Tuning a nanobody against a T9SS sorting domain protein

The starting design is a nanobody with this sequence: QVQLVESGGGLVQAGGSLRLACIASGRTSSINLMAWFRQAPGKEREFVAAILLSSGVAYYGESVKGRFTISRDNAKNTVYLQMNRLKPEDTAVYFCAAEDPDYDSYYGGDIYFFWGQGTQVTVSS

Its target is a T9SS type A sorting domain-containing protein from a Chitinophagaceae bacterium, shown as what may be a single domain: MFGDAVLWQVYPNPSPGKFNLIYQLNSGEKLIASLYDAKGSLVKEYRISANGFLQKLNIDVSANNYASGMYLLKVNAAGNQQSFKMYKQ

Nothing here is measured: the structures and effects on binding are computed, and are best read as plausible guesses. Numbering runs sequentially along each chain and follows no antibody scheme.

The binder's CDR1 and CDR2 loops cover target Leu7, Gln9, Tyr11 and Ile22. Its CDR3 lies along target Gln55 to Asn58, with binder Glu99 reaching both Tyr11 and Lys56 of the target. All substitutions are in the binder.

1. Q: What does Asp104Leu do? A: It is predicted to be deleterious. In CDR3, Asp104 rests against target Leu57 and Asn58 and hydrogen-bonds to the latter's backbone. A leucine side chain cannot make that bond, which may be why this candidate has no reliable placement on the target.

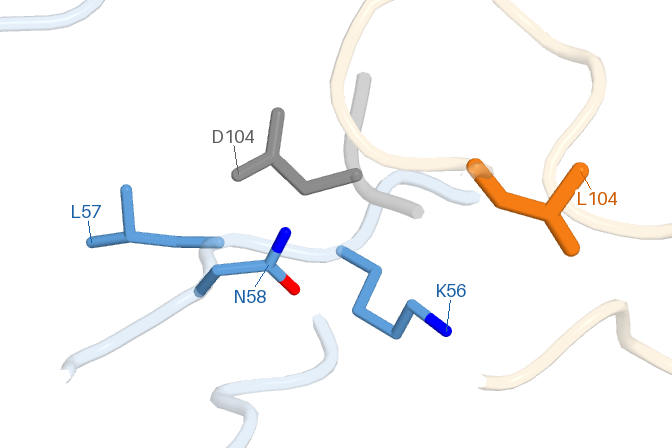
Asp104Leu beside target Lys56, Leu57 and Asn58, with the old side chain gray, the new one orange and target residues blue. The close-ups each come from a single predicted structure, whose polar contacts are dashed; the description keeps to bonds found in a majority of the models.

2. Q: How do Leu52Tyr, Ser55Arg and Asp102Asn fare together? A: The modelled interface deteriorates. In CDR2, Leu52 nestles against target Gln9, Tyr11 and Ile22, while Ser55 has no lasting partner; Asp102 in CDR3 grazes target Asn58. Tyrosine might crowd the leucine's site, but the candidate's position is uncertain and no substitution can be singled out.

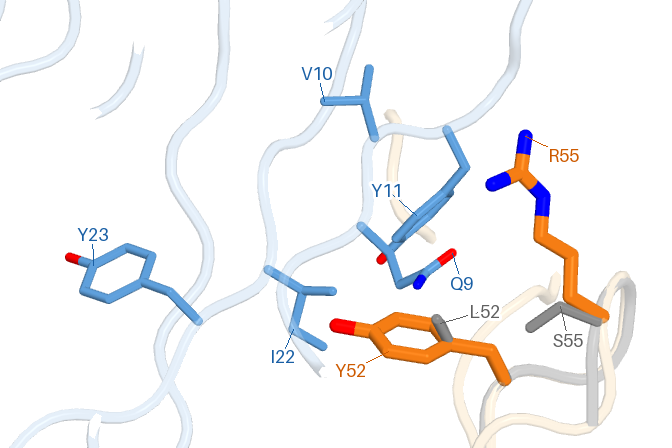
Leu52Tyr and Ser55Arg overlaid on the earlier pose, near target Gln9, Tyr11 and Ile22.

3. Q: What about Glu99Met, Asp100Ser and Ser105Glu in CDR3? A: They are predicted to diminish binding. The original residues all engage target Lys56, Glu99 through a salt bridge and the others through hydrogen bonds involving backbone. No convincing docking emerges afterward. Losing the salt bridge is one possible cause.

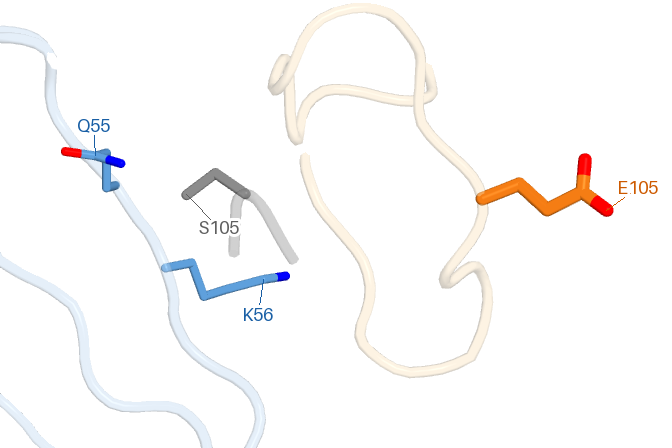
Ser105Glu overlaid on the earlier pose, with target Gln55 and Lys56.

4. Q: Does Tyr106Lys matter? A: It is predicted to be neutral, so the starting design stays. Like tyrosine, lysine at this CDR3 position lies against target Tyr46, Ile48 and Leu57, and it adds a hydrogen bond to the target backbone at Asn58. Its long carbon stem plausibly stands in for the ring.

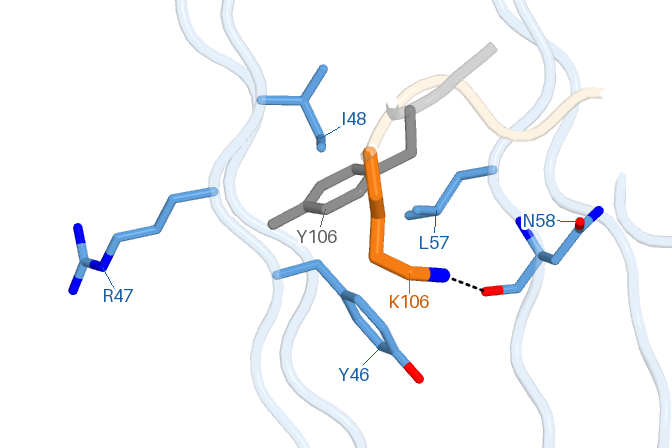
Tyr106Lys among target Tyr46, Ile48, Leu57 and Asn58.

5. Q: What follows from Glu99Tyr? A: It is computed to be unfavorable. Glutamate hydrogen-bonds to target Tyr11 and pairs with the positive charge of target Lys56. With a bulky, uncharged tyrosine there, the binder cannot be placed with confidence, suggesting that the site prefers an acid.

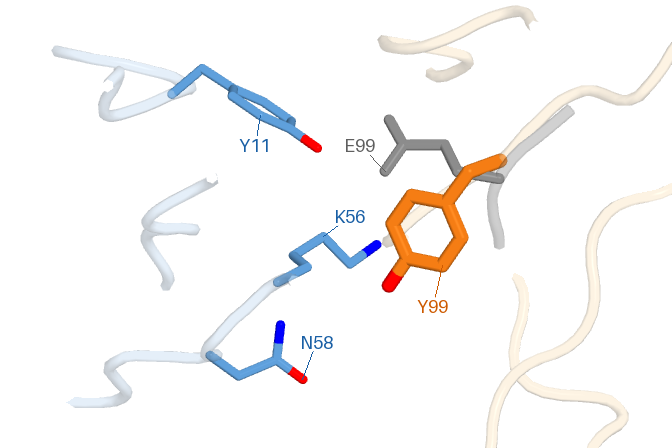
Glu99Tyr overlaid on the earlier pose, with target Tyr11, Lys56 and Asn58.

6. Q: How does Asn32Tyr play out in CDR1? A: The modelled interface improves, making this the best design so far. Asparagine touches target Tyr11, whereas tyrosine also reaches target Pro12. Aromatic rings sit well against proline, so the broader contact probably explains the gain.

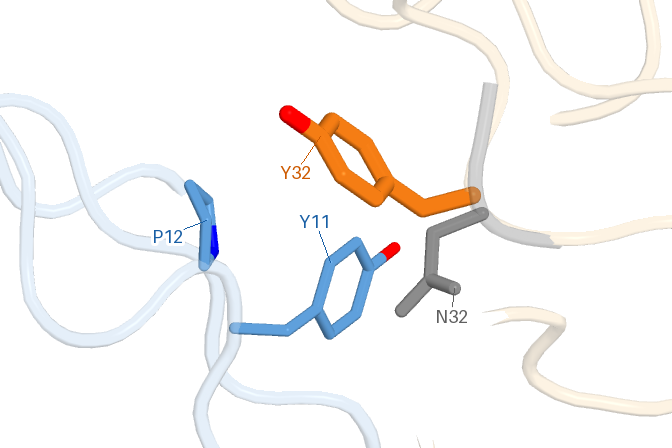
Asn32Tyr next to target Tyr11 and Pro12.

7. Q: With Tyr32 in place, what does Tyr59Phe do? A: Predicted binding is about the same, and Tyr59 stays. This CDR2 tyrosine contacts target Leu7, Ile22 and Leu54 and hydrogen-bonds to the Leu7 backbone. Phenylalanine lacks the hydroxyl and meets target Leu7 and Gln9 as the binder moves. New packing, including binder Ile111 against target Leu54, may compensate.

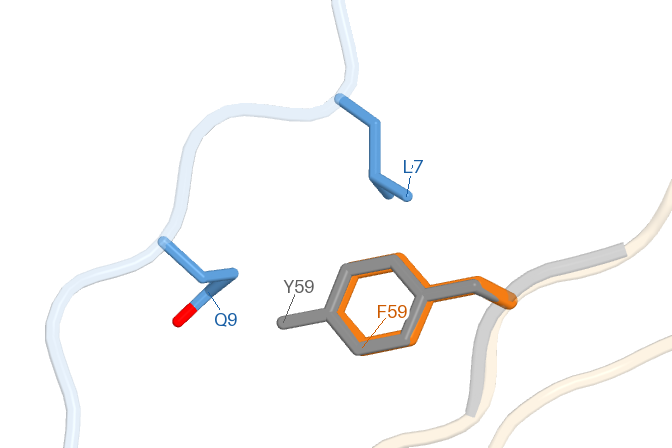
Tyr59Phe near target Leu7 and Gln9, with the old binder overlaid on the new pose.

8. Q: And Val57His, also in CDR2? A: The modelled interface holds level, and the substitution is not kept. Either side chain leans on target Gln9, suggesting that this polar neighbor does not demand a hydrophobic partner.

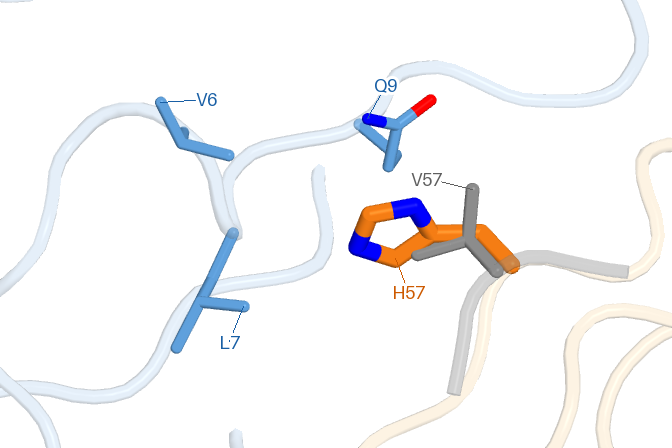
Val57His with target Val6, Leu7 and Gln9.

9. Q: What happens with Tyr112Gly? A: It is predicted to boost binding greatly, and it joins Tyr32 in the best design so far. The CDR3 tyrosine only brushes target Leu54, and glycine has no stable contact. The binder resettles: its Leu33, Phe47 and Ala50 meet target Trp8, while Leu33 leaves target Ile22 and Tyr59 leaves target Leu7. Removing the ring or loosening the backbone may allow a better fit, though local contacts do not explain the gain.

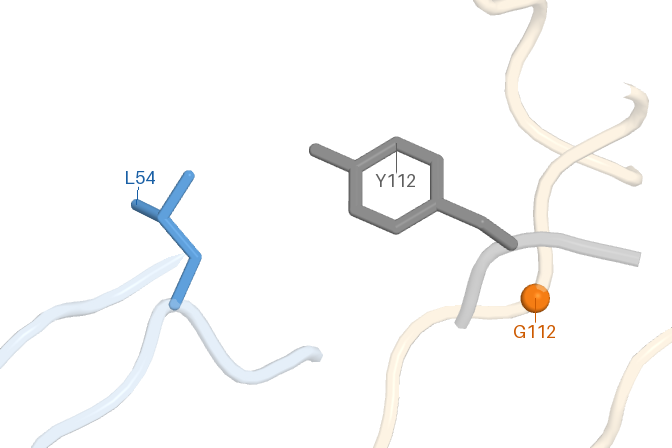
Tyr112Gly beside target Leu54.

10. Q: What does the adjacent Phe113Tyr do? A: It is predicted to be neutral and is set aside. Phenylalanine has no regular partner, and tyrosine just skims target Leu54. The binder trades its new packing on target Trp8 for the earlier contacts with target Leu7 and Ile22, so Trp8 seems dispensable.

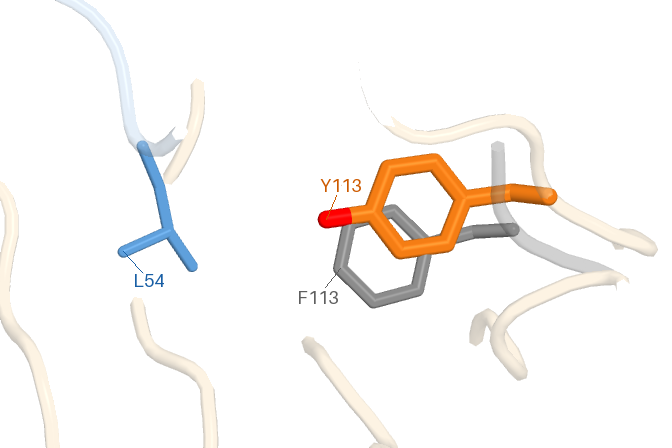
Phe113Tyr beside target Leu54.

11. Q: How do Leu33Phe, Tyr59Phe and Tyr106His, one in each CDR, combine? A: The modelled interface deteriorates sharply. Position 33 moves from target Trp8 and Tyr11 to Ile22 and Leu54. Position 59 loses a hydrogen bond to the target's Gln9 backbone, although the backbone of His106 gains one to target Asn58. Binder Glu99 also stops packing against target Lys56. These losses may contribute, but the substitutions cannot be judged separately.

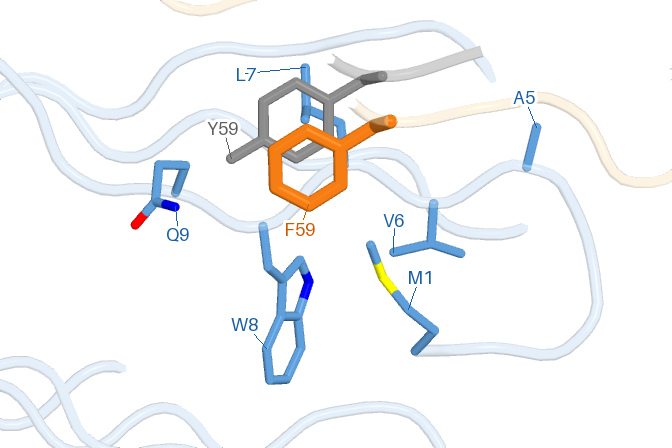
Tyr59Phe with target Ala5, Leu7, Trp8 and Gln9.

12. Q: What is the effect of Val57Ile? A: It is computed to be unfavorable. Valine sits against target Gln9, which isoleucine hardly reaches despite being larger. Perhaps the longer branched shape fits poorly here.

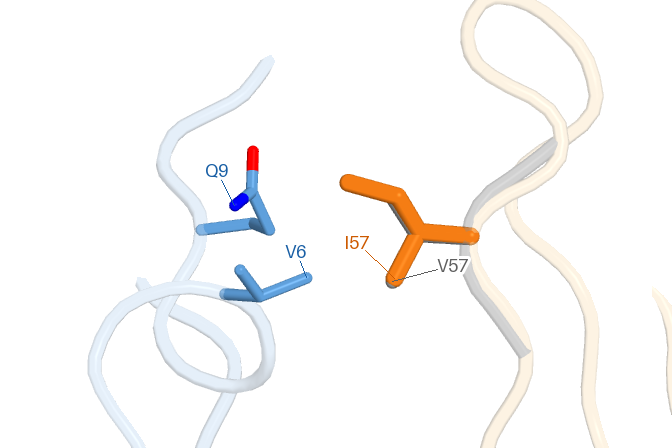
Val57Ile near target Val6 and Gln9, with the old binder overlaid on the new pose.

13. Q: What comes of Leu52Gln, Tyr103Gln and Ser105Tyr? A: The set is predicted to be strongly deleterious. Beforehand, Leu52 contacts target Tyr11, the Tyr103 backbone hydrogen-bonds to target Lys56, and Ser105 bonds with target Lys56 and Asn58. Afterward, no dependable arrangement appears. Lost hydrophobic packing at 52 or crowding at 105 could be responsible.

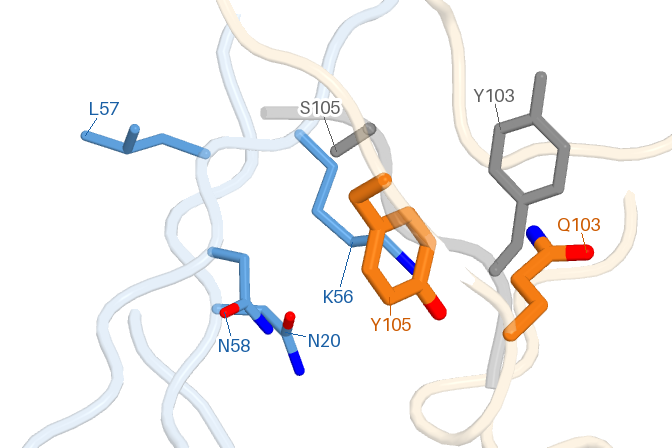
Ser105Tyr and Tyr103Gln with target Asn20, Lys56, Leu57 and Asn58.

14. Q: Where do Ser55Tyr, Asp104Glu and Phe113Tyr lead? A: They are predicted to be beneficial, and all enter the best design so far. Ser55 merely grazes target Gln9, but Tyr55 lies across target Gln9 and Tyr11 and hydrogen-bonds to the Val10 backbone between them. Position 104 still only brushes target Asn58, and Tyr113 skims target Leu54. The binder shifts from target Trp8 toward Leu7 and Ile22. Tyr55's ring and hydroxyl offer a plausible explanation, but no candidate isolates them.

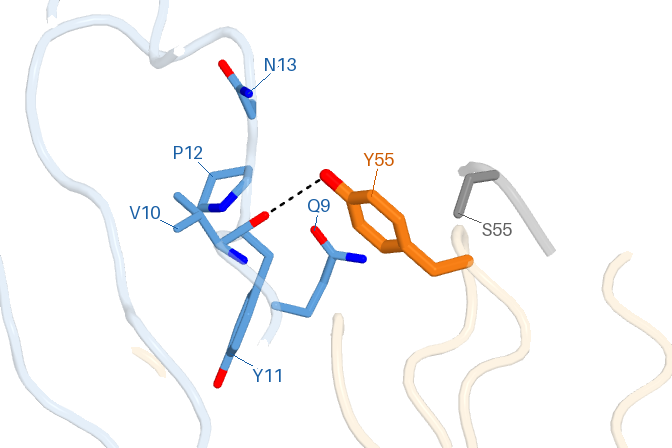
Ser55Tyr alongside target Gln9, Val10 and Tyr11.

15. Q: What do Val57Leu, Ile111Val and Tyr113Phe do? A: They are predicted to diminish binding markedly. Ile111 in CDR3 spans target Leu54, Gln55 and Lys56, whereas the shorter valine holds no lasting contact. As the binder moves, position 57 swaps target Leu7 for Gln9, position 113 loses its faint contact, and Tyr55 leaves target Tyr11. Reduced reach at 111 may be part of the cost.

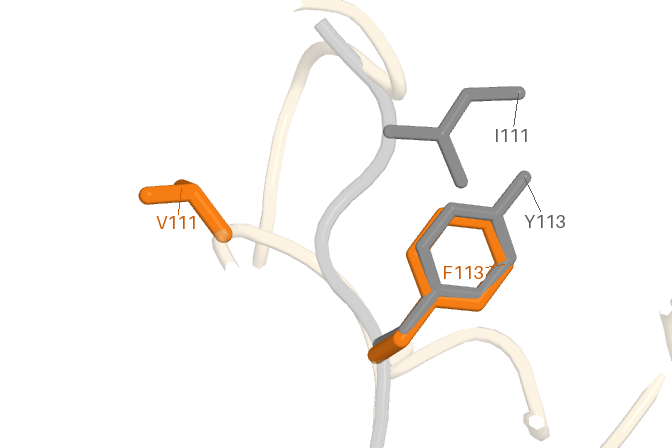
Ile111Val and Tyr113Phe, with the old binder overlaid on the new pose and no target residue close enough to draw.

16. Q: How about Tyr32Trp, Tyr55Ile and Ile111Thr? A: This candidate is computed to be highly unfavorable. Trp32 retains contact with target Tyr11 and Pro12, but Ile55 keeps only target Gln9, and the smaller, polar Thr111 disengages. The binder shifts, and its Gly109 loses a backbone hydrogen bond with target Lys56. The contacts point toward positions 55 and 111 without separating them.

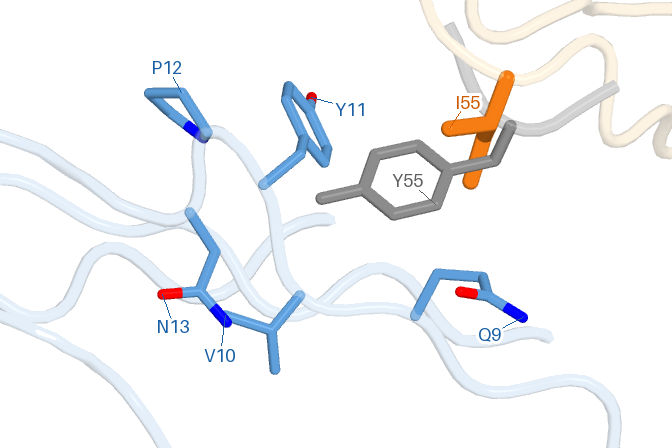
Tyr55Ile alongside target Gln9, Val10 and Tyr11.

The best design overall is candidate 14, carrying Asn32Tyr, Ser55Tyr, Asp104Glu, Tyr112Gly and Phe113Tyr. Its interface is modelled with confidence and is predicted to be far better than the starting one. Its sequence is: QVQLVESGGGLVQAGGSLRLACIASGRTSSIYLMAWFRQAPGKEREFVAAILLSYGVAYYGESVKGRFTISRDNAKNTVYLQMNRLKPEDTAVYFCAAEDPDYESYYGGDIGYFWGQGTQVTVSS

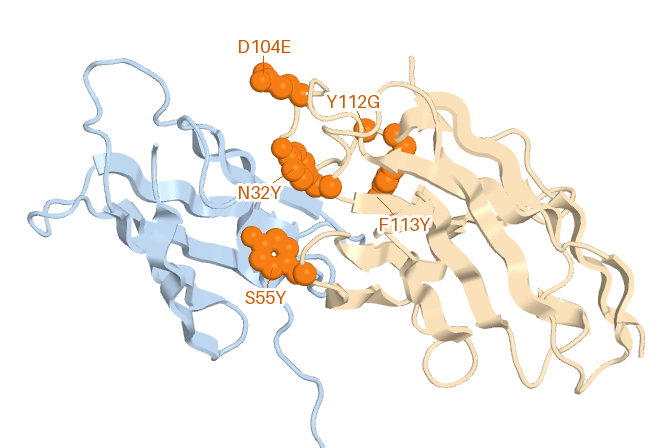
The final complex, with the target pale blue, the binder pale orange and side chains that differ from the start as orange spheres.

So what does this target want? Around target Gln9 to Pro12, the predictions favor broad packing: an aromatic ring at binder position 32, leucine at 52 and, as part of a combined change, a tyrosine at 55 that also reaches the target backbone. Binder Leu33, Val57 and Tyr59 cover the hydrophobic patch of target Leu7, Ile22 and Leu54. The framework contributes too, with Phe47 against target Leu54 and the Tyr60 backbone bonded to target Gln24.

Around target Lys56, the predictions favor an acid at binder position 99, backbone pairing through Gly109 and probably a full-sized hydrophobe at 111, with glycine strongly preferred to tyrosine at 112. They argue against tyrosine at 99, isoleucine at 57 and, in the starting pose, leucine at 104. Replacing Leu52, enlarging Ser105 or shrinking Ile111 also looks risky, though that evidence comes only from combined substitutions.